Designing a nanobody against a bHLH96-like transcription factor

Our target, from Cucurbita, is a bHLH96-like transcription factor, or possibly one domain of it: MASTDRSNSSNPNNVIDIEVSMAECHARIKIRCRKFPKQLRKIVSGLHSLRLTVLQLNVSTAHQIALYSFTLKVEEDCALCSEEEISRGVYQLLCRIQEEAFSV

Our starting binder is a nanobody of 120 residues: QVQLQESGGGLVQPGGSLRLSCAASGLISSLNFMSWYRQAPGKERELVATTFGPGGSTQYADSVKGRFTISRDNAKNTVSLQMNSLKPEDTAVYYCNLVLIYGGLETDYWGQGTQVTVSS

Modelled complex:
Amino acid sequence: MASTDRSNSSNPNNVIDIEVSMAECHARIKIRCRKFPKQLRKIVSGLHSLRLTVLQLNVSTAHQIALYSFTLKVEEDCALCSEEEISRGVYQLLCRIQEEAFSV
Amino acid sequence: QVQLQESGGGLVQPGGSLRLSCAASGLISSLNFMSWYRQAPGKERELVATTFGPGGSTQYADSVKGRFTISRDNAKNTVSLQMNSLKPEDTAVYYCNLVLIYGGLETDYWGQGTQVTVSS
């Protein structure tokens, strides 16, 4: 029983890799995924809904792959208490965003 | 209410340059994206360049990387797009876009557009 396993949700054409590290009230998140229209703004909006405030953002893209690096403040009312919980929450957010992009 | 006004469009020869400007009026929260989109006749509106509020992170469409530069002036609530080495393929109506984010909700504001035509 894996507590956090974003690799088990494999679609050959839909690679999502997420790395999370936490220090005190901050988190660093690196996301590698396919690039989709309006994806970045939706990620930022979703992180804010999770009470993870974006302090810094770096974006790099090559071909159809986006690399997003976030520095976040973990707000006191954030319900996600561990790196694994944050990773799972962000993974679910990305899946929802990409599912919405496919159903348009 | 937020209102956006674009300026700087026009007719230019291939290889030339233009600078677009977009001024935002109204209350602007710090958590926002300011972007330029463009729409050529018969095509979908596409993202050209975007910048994130504090920190100034930028993203560009592959077709304009190295030729276009987005910048913002927070004191004037203005975003600009410096367009160099213009090509006929850059011909389009260019739209300024502001996305405000409140508690995970997104609100879009759009300008009326400014025409850019690259033709000899």

The site combines a helical stretch of the target, from L40 to S49, with a strand region, from V54 to T61. At the outset, the binder's CDR1 and CDR3 lie against the helix, while CDR2 reaches the strand. We number each chain sequentially, without an antibody numbering scheme. All the structures and binding effects here are computed, not measured. Each trial alters the best design so far, which we call the parent.

Trial 1. The variant with L31I in CDR1 and L105N in CDR3 looks, in the prediction, like a better binder than the parent. Leucine 31 lay against the target's V44 and H48, and isoleucine keeps only the H48 contact. Position 105 just grazes the target's S45, before and after. These contacts don't explain the gain, and we can't credit either change alone. We carry both forward.

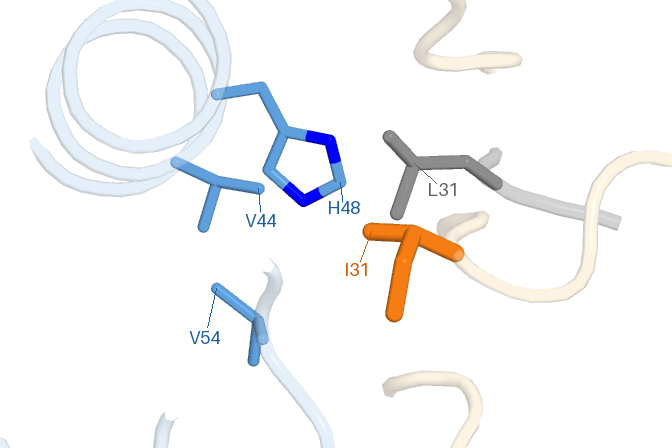
L31I beside the target's V44, H48 and V54, with the old side chain in gray, the new one in orange and target residues in blue. The close-ups each come from a single predicted structure, whose polar contacts are dashed; some don't hold up in repeat predictions, and the text doesn't count them.

Trial 2. Carrying V99T in CDR3, the binder is expected to attach less firmly. Valine rests against the target's R41, and with threonine the complex can't be modelled reliably. The two side chains are similar in shape, so the likely problem is a hydroxyl where a methyl group suited the site. We keep valine.

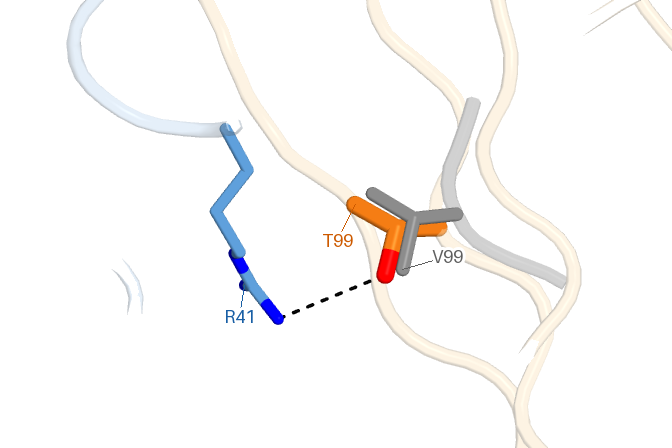
V99T next to the target's R41.

Trial 3. Introducing F33S into CDR1 sharply decreases the predicted affinity. The phenylalanine ring spans the target's L40, R41, V44 and L57, reaching both helix and strand. With serine, no dependable binding position emerges. Presumably such a small, polar side chain leaves this largely hydrophobic patch uncovered. The parent stands.

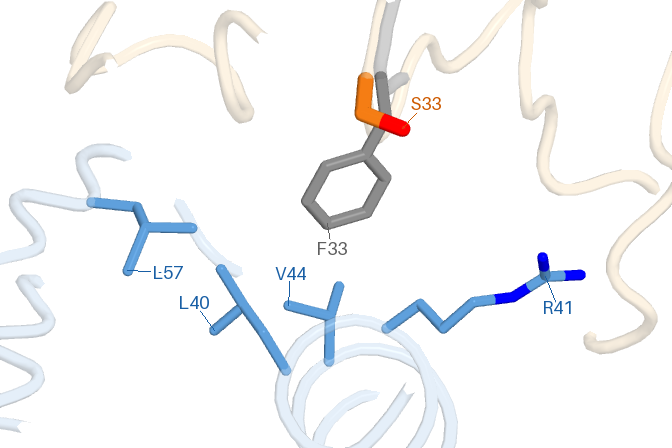
F33S laid onto the parent's pose, with the target's L40, R41, V44 and L57.

Trial 4. Were the binder to take on E106L in CDR3, the predicted result would be a large loss of binding. Glutamate lies along the target's R41 and S45 and forms a salt bridge with the arginine. The leucine variant has no trustworthy placement. Leucine offers a nonpolar surface but no charge, so the missing salt bridge is the likely cause. Glutamate stays.

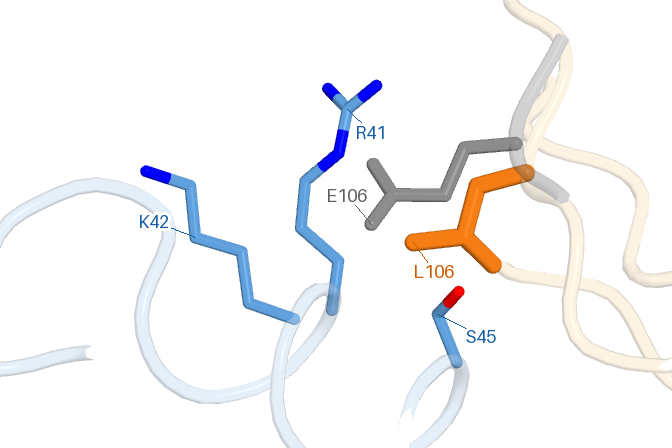
E106L laid onto the parent's pose, with the target's R41, K42 and S45.

Trial 5. With the parent as the baseline, G104Q in CDR3 leaves computed affinity about where it was. Glycine's backbone hydrogen bond to the target's S45 gives way to a glutamine contact with S49. The binder's I101 gains the target's R41, and its G103 backbone bonds to H48. Meanwhile, the binder's I31, F33 and F52 lose the target's H48, V44 and L57, respectively. Gains and losses seem to cancel, and we keep the parent.

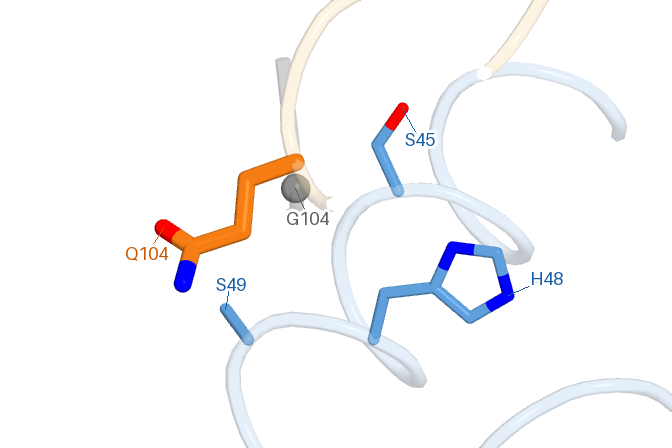
G104Q with the target's S45, H48 and S49.

Trial 6. Introduced into the parent, G53S in CDR2 produces a predicted gain in binding. Neither glycine nor serine touches the target consistently, so contacts offer no explanation. Serine allows fewer backbone conformations and might steady the loop, but that is a guess. This becomes the parent.

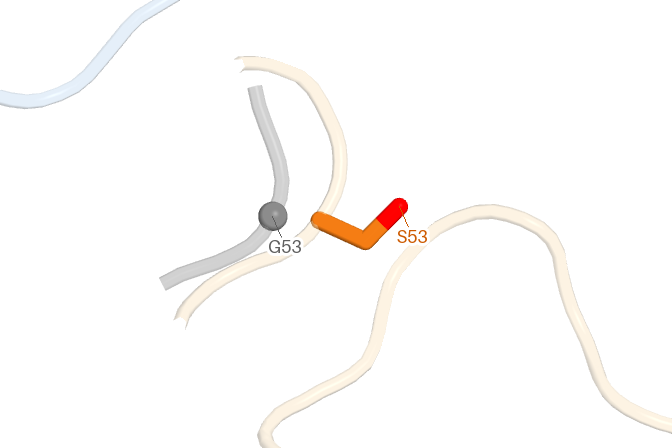
G53S, with no target residue close enough to be drawn.

Trial 7. The D108S variant, changed in CDR3, is modelled as a much worse binder than the parent. Aspartate forms a salt bridge with the target's R41, which serine only brushes. The binder's E106 also loses its contact with the target's S45. Together with trial 4, this suggests that R41 wants both acidic partners, and that neither covers for the other. We retain aspartate.

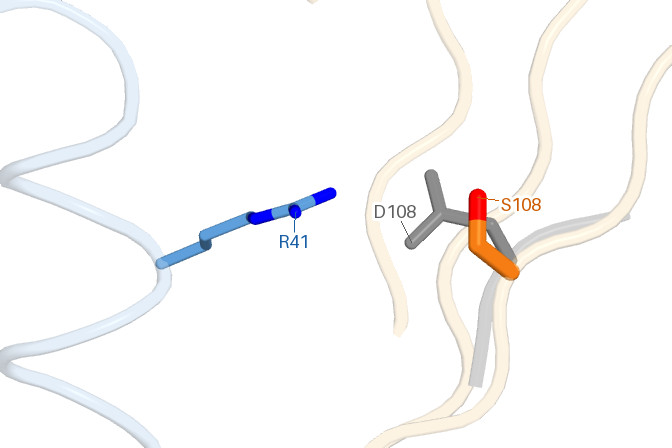
D108S next to the target's R41.

Trial 8. Carrying F52Y in CDR2, the binder is predicted to hold the target more firmly. Phenylalanine sat against the target's V44, V54 and L57, whereas tyrosine meets L40 and V59. The binder's F33 picks up the target's L57, and the binder's Q59 gains a hydrogen bond to the backbone of the target's V59. The binder's E106 gives up a hydrogen bond to the target's S45. The benefit plausibly comes from resettling the aromatic rings and engaging more of the strand. We carry tyrosine forward.

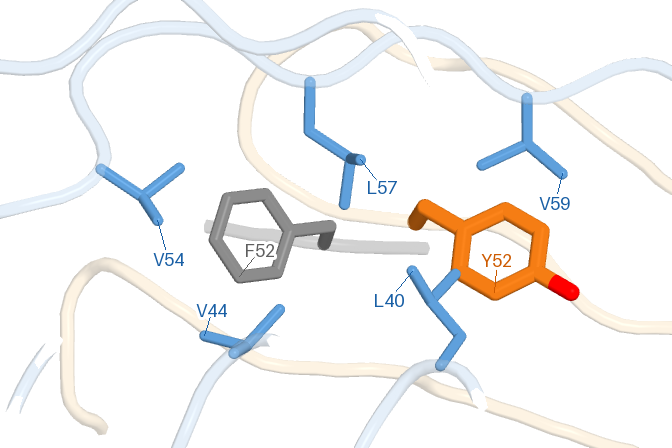
F52Y with the target's L40, V44, V54, L57 and V59.

Trial 9. Introducing V99T into this newer parent greatly decreases its computed affinity. Threonine keeps valine's contact with the target's R41 and adds a hydrogen bond to it, while the binder's E106 gains a salt bridge with the target's K42. So the new contacts don't account for the loss. Perhaps burying a hydroxyl here costs more than its bond repays, which would also fit trial 2. Valine stays.

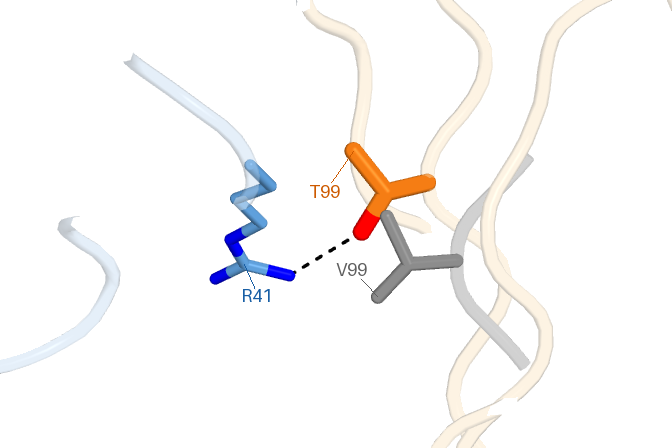
V99T beside the target's R41.

Trial 10. Were the binder to take on F33V, we would expect a steep loss of binding. The parent's ring covers the target's L40, R41 and L57, and the valine variant can't be placed with confidence. Valine is hydrophobic but probably too short to span that patch. We keep the parent.

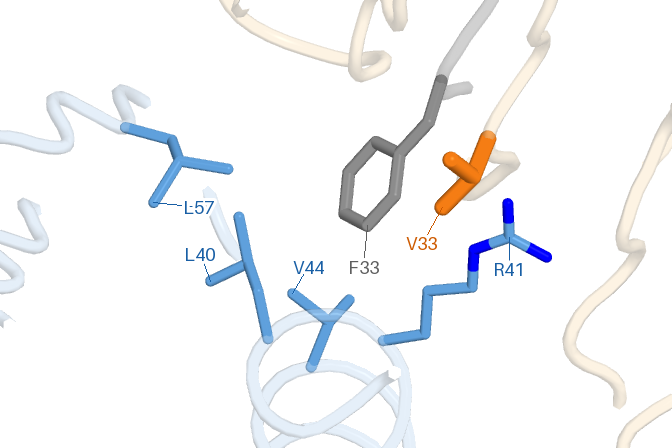
F33V laid onto the parent's pose, with the target's L40, R41, V44 and L57.

Trial 11. Against the parent, I31P keeps predicted affinity near baseline. Isoleucine touches the target's H48 and V54, and proline retains only H48. The binder's Q59 also loses its hydrogen bond to the backbone of the target's V59. Position 31 appears fairly tolerant, and that hydrogen bond seems dispensable here. Without a gain, isoleucine remains.

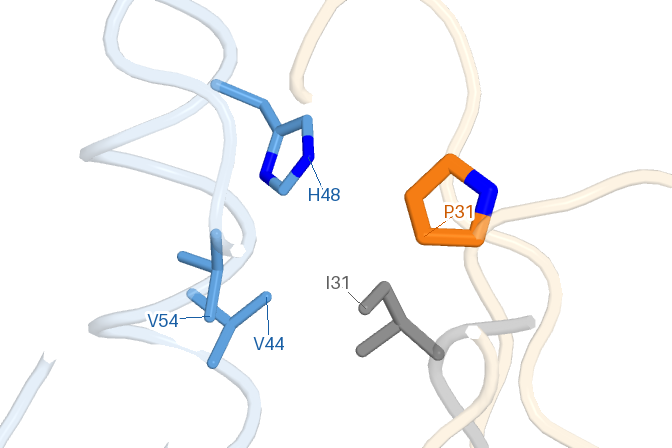
I31P with the target's V44, H48 and V54.

Trial 12. Introduced into the parent, F33I produces a large drop in modelled binding. Isoleucine still reaches the target's R41 but loses L40 and L57. A branched aliphatic side chain apparently can't connect helix and strand as the flat ring does. Phenylalanine stays.

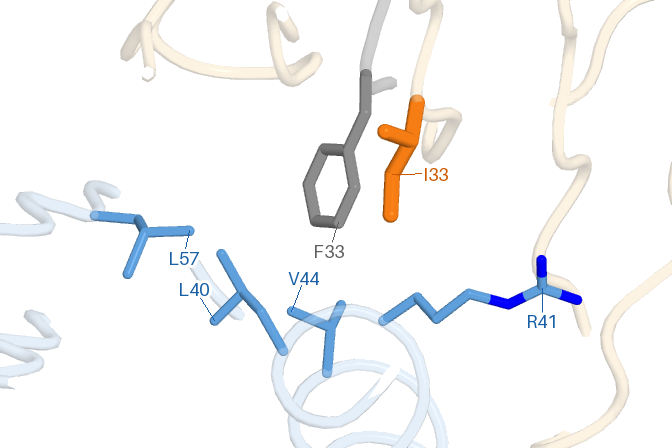
F33I with the target's L40, R41, V44 and L57.

Trial 13. The variant with P54V and S57R, both in CDR2, is predicted to bind far worse than the parent. The binder's position 54 only skims the strand, with either residue. Its S57 lay against the target's V59 and hydrogen-bonded to that residue's backbone. Arginine instead touches the target's N58 and makes a backbone-to-backbone bond with the target's L57. The binder's F33 loses the target's L57, and the binder's Q59 loses its bond to the target's V59. The loop seems to have shifted along the strand, though we can't say which change is responsible. We take neither.

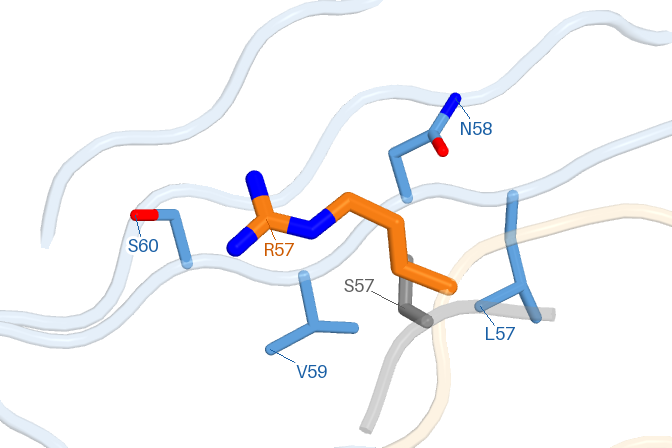
S57R with the target's L57, N58, V59 and S60.

Trial 14. Carrying G104Q, the present parent is expected to attach more firmly. Glycine now only grazes the target's S45, H48 and S49, while glutamine rests against H48 and S49. The binder's I31 also gains the target's V44, and the binder's P54 gains the target's Q56. This change was neutral in trial 5, before G53S and F52Y. It may help now because it adds contacts without the earlier sacrifices. We carry it forward.

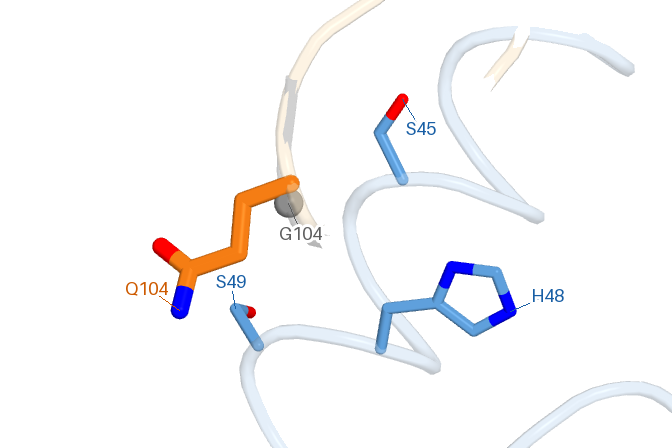
G104Q beside the target's S45, H48 and S49.

Trial 15. Introducing P54G into the binder lowers its predicted affinity a great deal. Proline lay against the target's Q56, and glycine merely brushes L55. The binder's I31 trades the target's V44 and V54 for H48, and its F33 gains V44. The binder's Y52 leaves the target's L40 and hydrogen-bonds to the backbone of the target's V54. Proline's rigidity may hold CDR2 in shape, which would also be consistent with trial 13. We keep it.

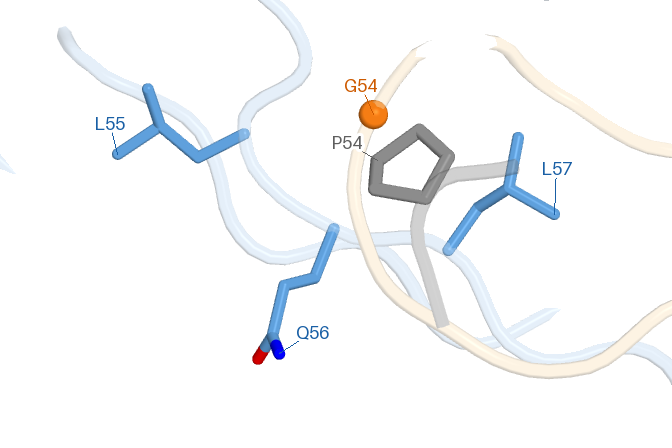
P54G with the target's L55, Q56 and L57.

Trial 16. Were the binder to take on F33Y, the computed result would be a major loss of binding. Phenylalanine sits against the target's L40, R41 and L57, and with tyrosine the complex has no reliable arrangement. The addition of a hydroxyl helped at the binder's position 52, but this patch may lack the room or a polar partner for one. The parent stands.

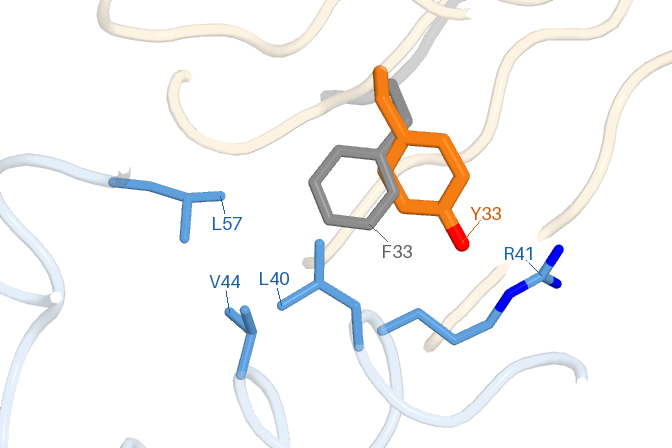
F33Y laid onto the parent's pose, with the target's L40, R41, V44 and L57.

Trial 17. With the parent as the baseline, Q104S leaves predicted affinity essentially unchanged. Serine keeps the contact with the target's S49 and gives up H48. Glutamine's extra reach therefore seems unnecessary, and a small polar side chain appears to serve about as well. Glutamine remains.

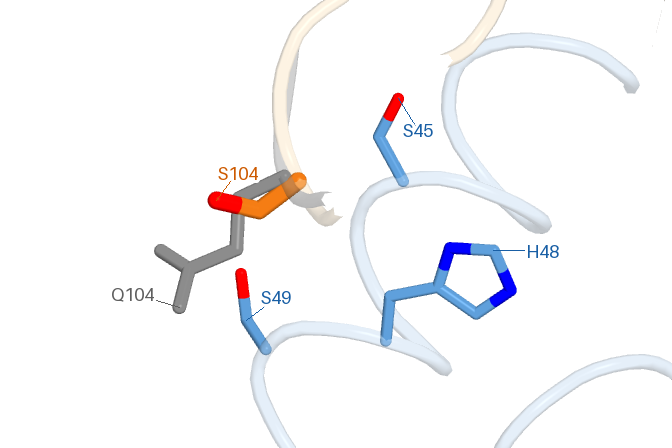
Q104S with the target's S45, H48 and S49.

Trial 18. Introduced into the parent, F33K produces a severe loss in predicted binding. The ring's contacts with the target's L40, R41 and L57 give way to an uncertain complex. Lysine would bring a positive charge to a hydrophobic patch beside an arginine, probably a poor match on both counts. We keep phenylalanine.

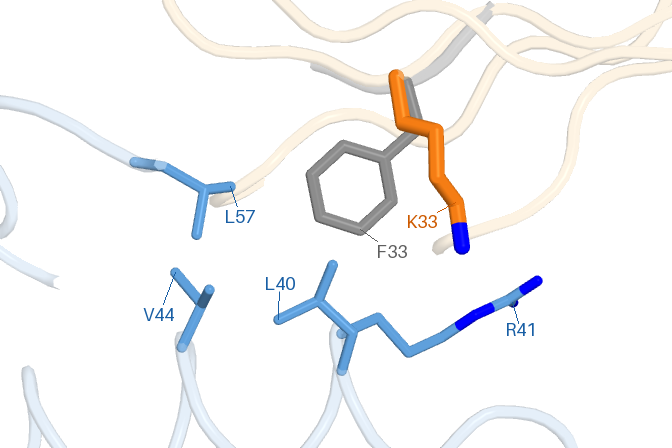
F33K laid onto the parent's pose, with the target's L40, R41, V44 and L57.

The best design overall comes from trial 14 and carries L31I, F52Y, G53S, G104Q and L105N. It is predicted to bind far better than the starting nanobody, with a confidently modelled interface.

Here is its sequence: QVQLQESGGGLVQPGGSLRLSCAASGLISSINFMSWYRQAPGKERELVATTYSPGGSTQYADSVKGRFTISRDNAKNTVSLQMNSLKPEDTAVYYCNLVLIYGQNETDYWGQGTQVTVSS

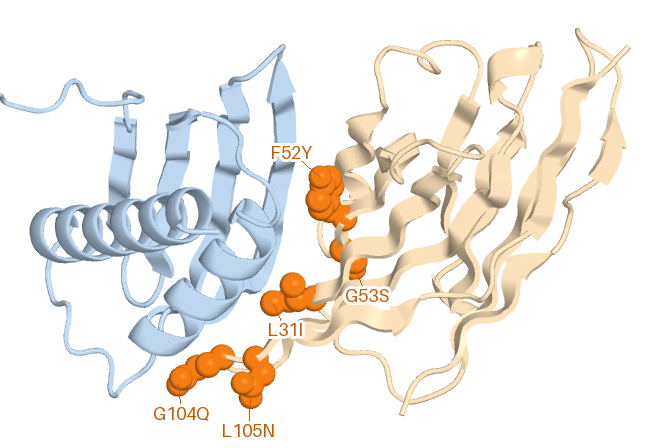
The whole final complex, with the target in pale blue, the binder in pale orange and the side chains that differ from the start as orange spheres.

So what does this target want? The predictions favor a binder built around the target's R41 and the hydrophobic surface beside it. That arginine takes salt bridges from the binder's E106 and D108, and nonpolar contact from its V99 and I101. The binder's F33 joins the target's helix to its strand, and every smaller, aliphatic, hydroxylated or charged replacement tried there fares far worse.

Along the strand, the predictions favor tyrosine at binder position 52, against the target's L40 and V59, followed by serine at 53 and a rigid proline at 54. The binder's S57 and Q59 hydrogen-bond to the target's V59 backbone and to N58 and T61, respectively, although neither was tested alone. The edges look more forgiving: binder position 31 accepts isoleucine or proline, and 104 accepts glutamine or serine near the target's S49.

What the predictions advise against is removing either acid, putting threonine at 99, loosening CDR2 with glycine at 54, or replacing the phenylalanine at 33.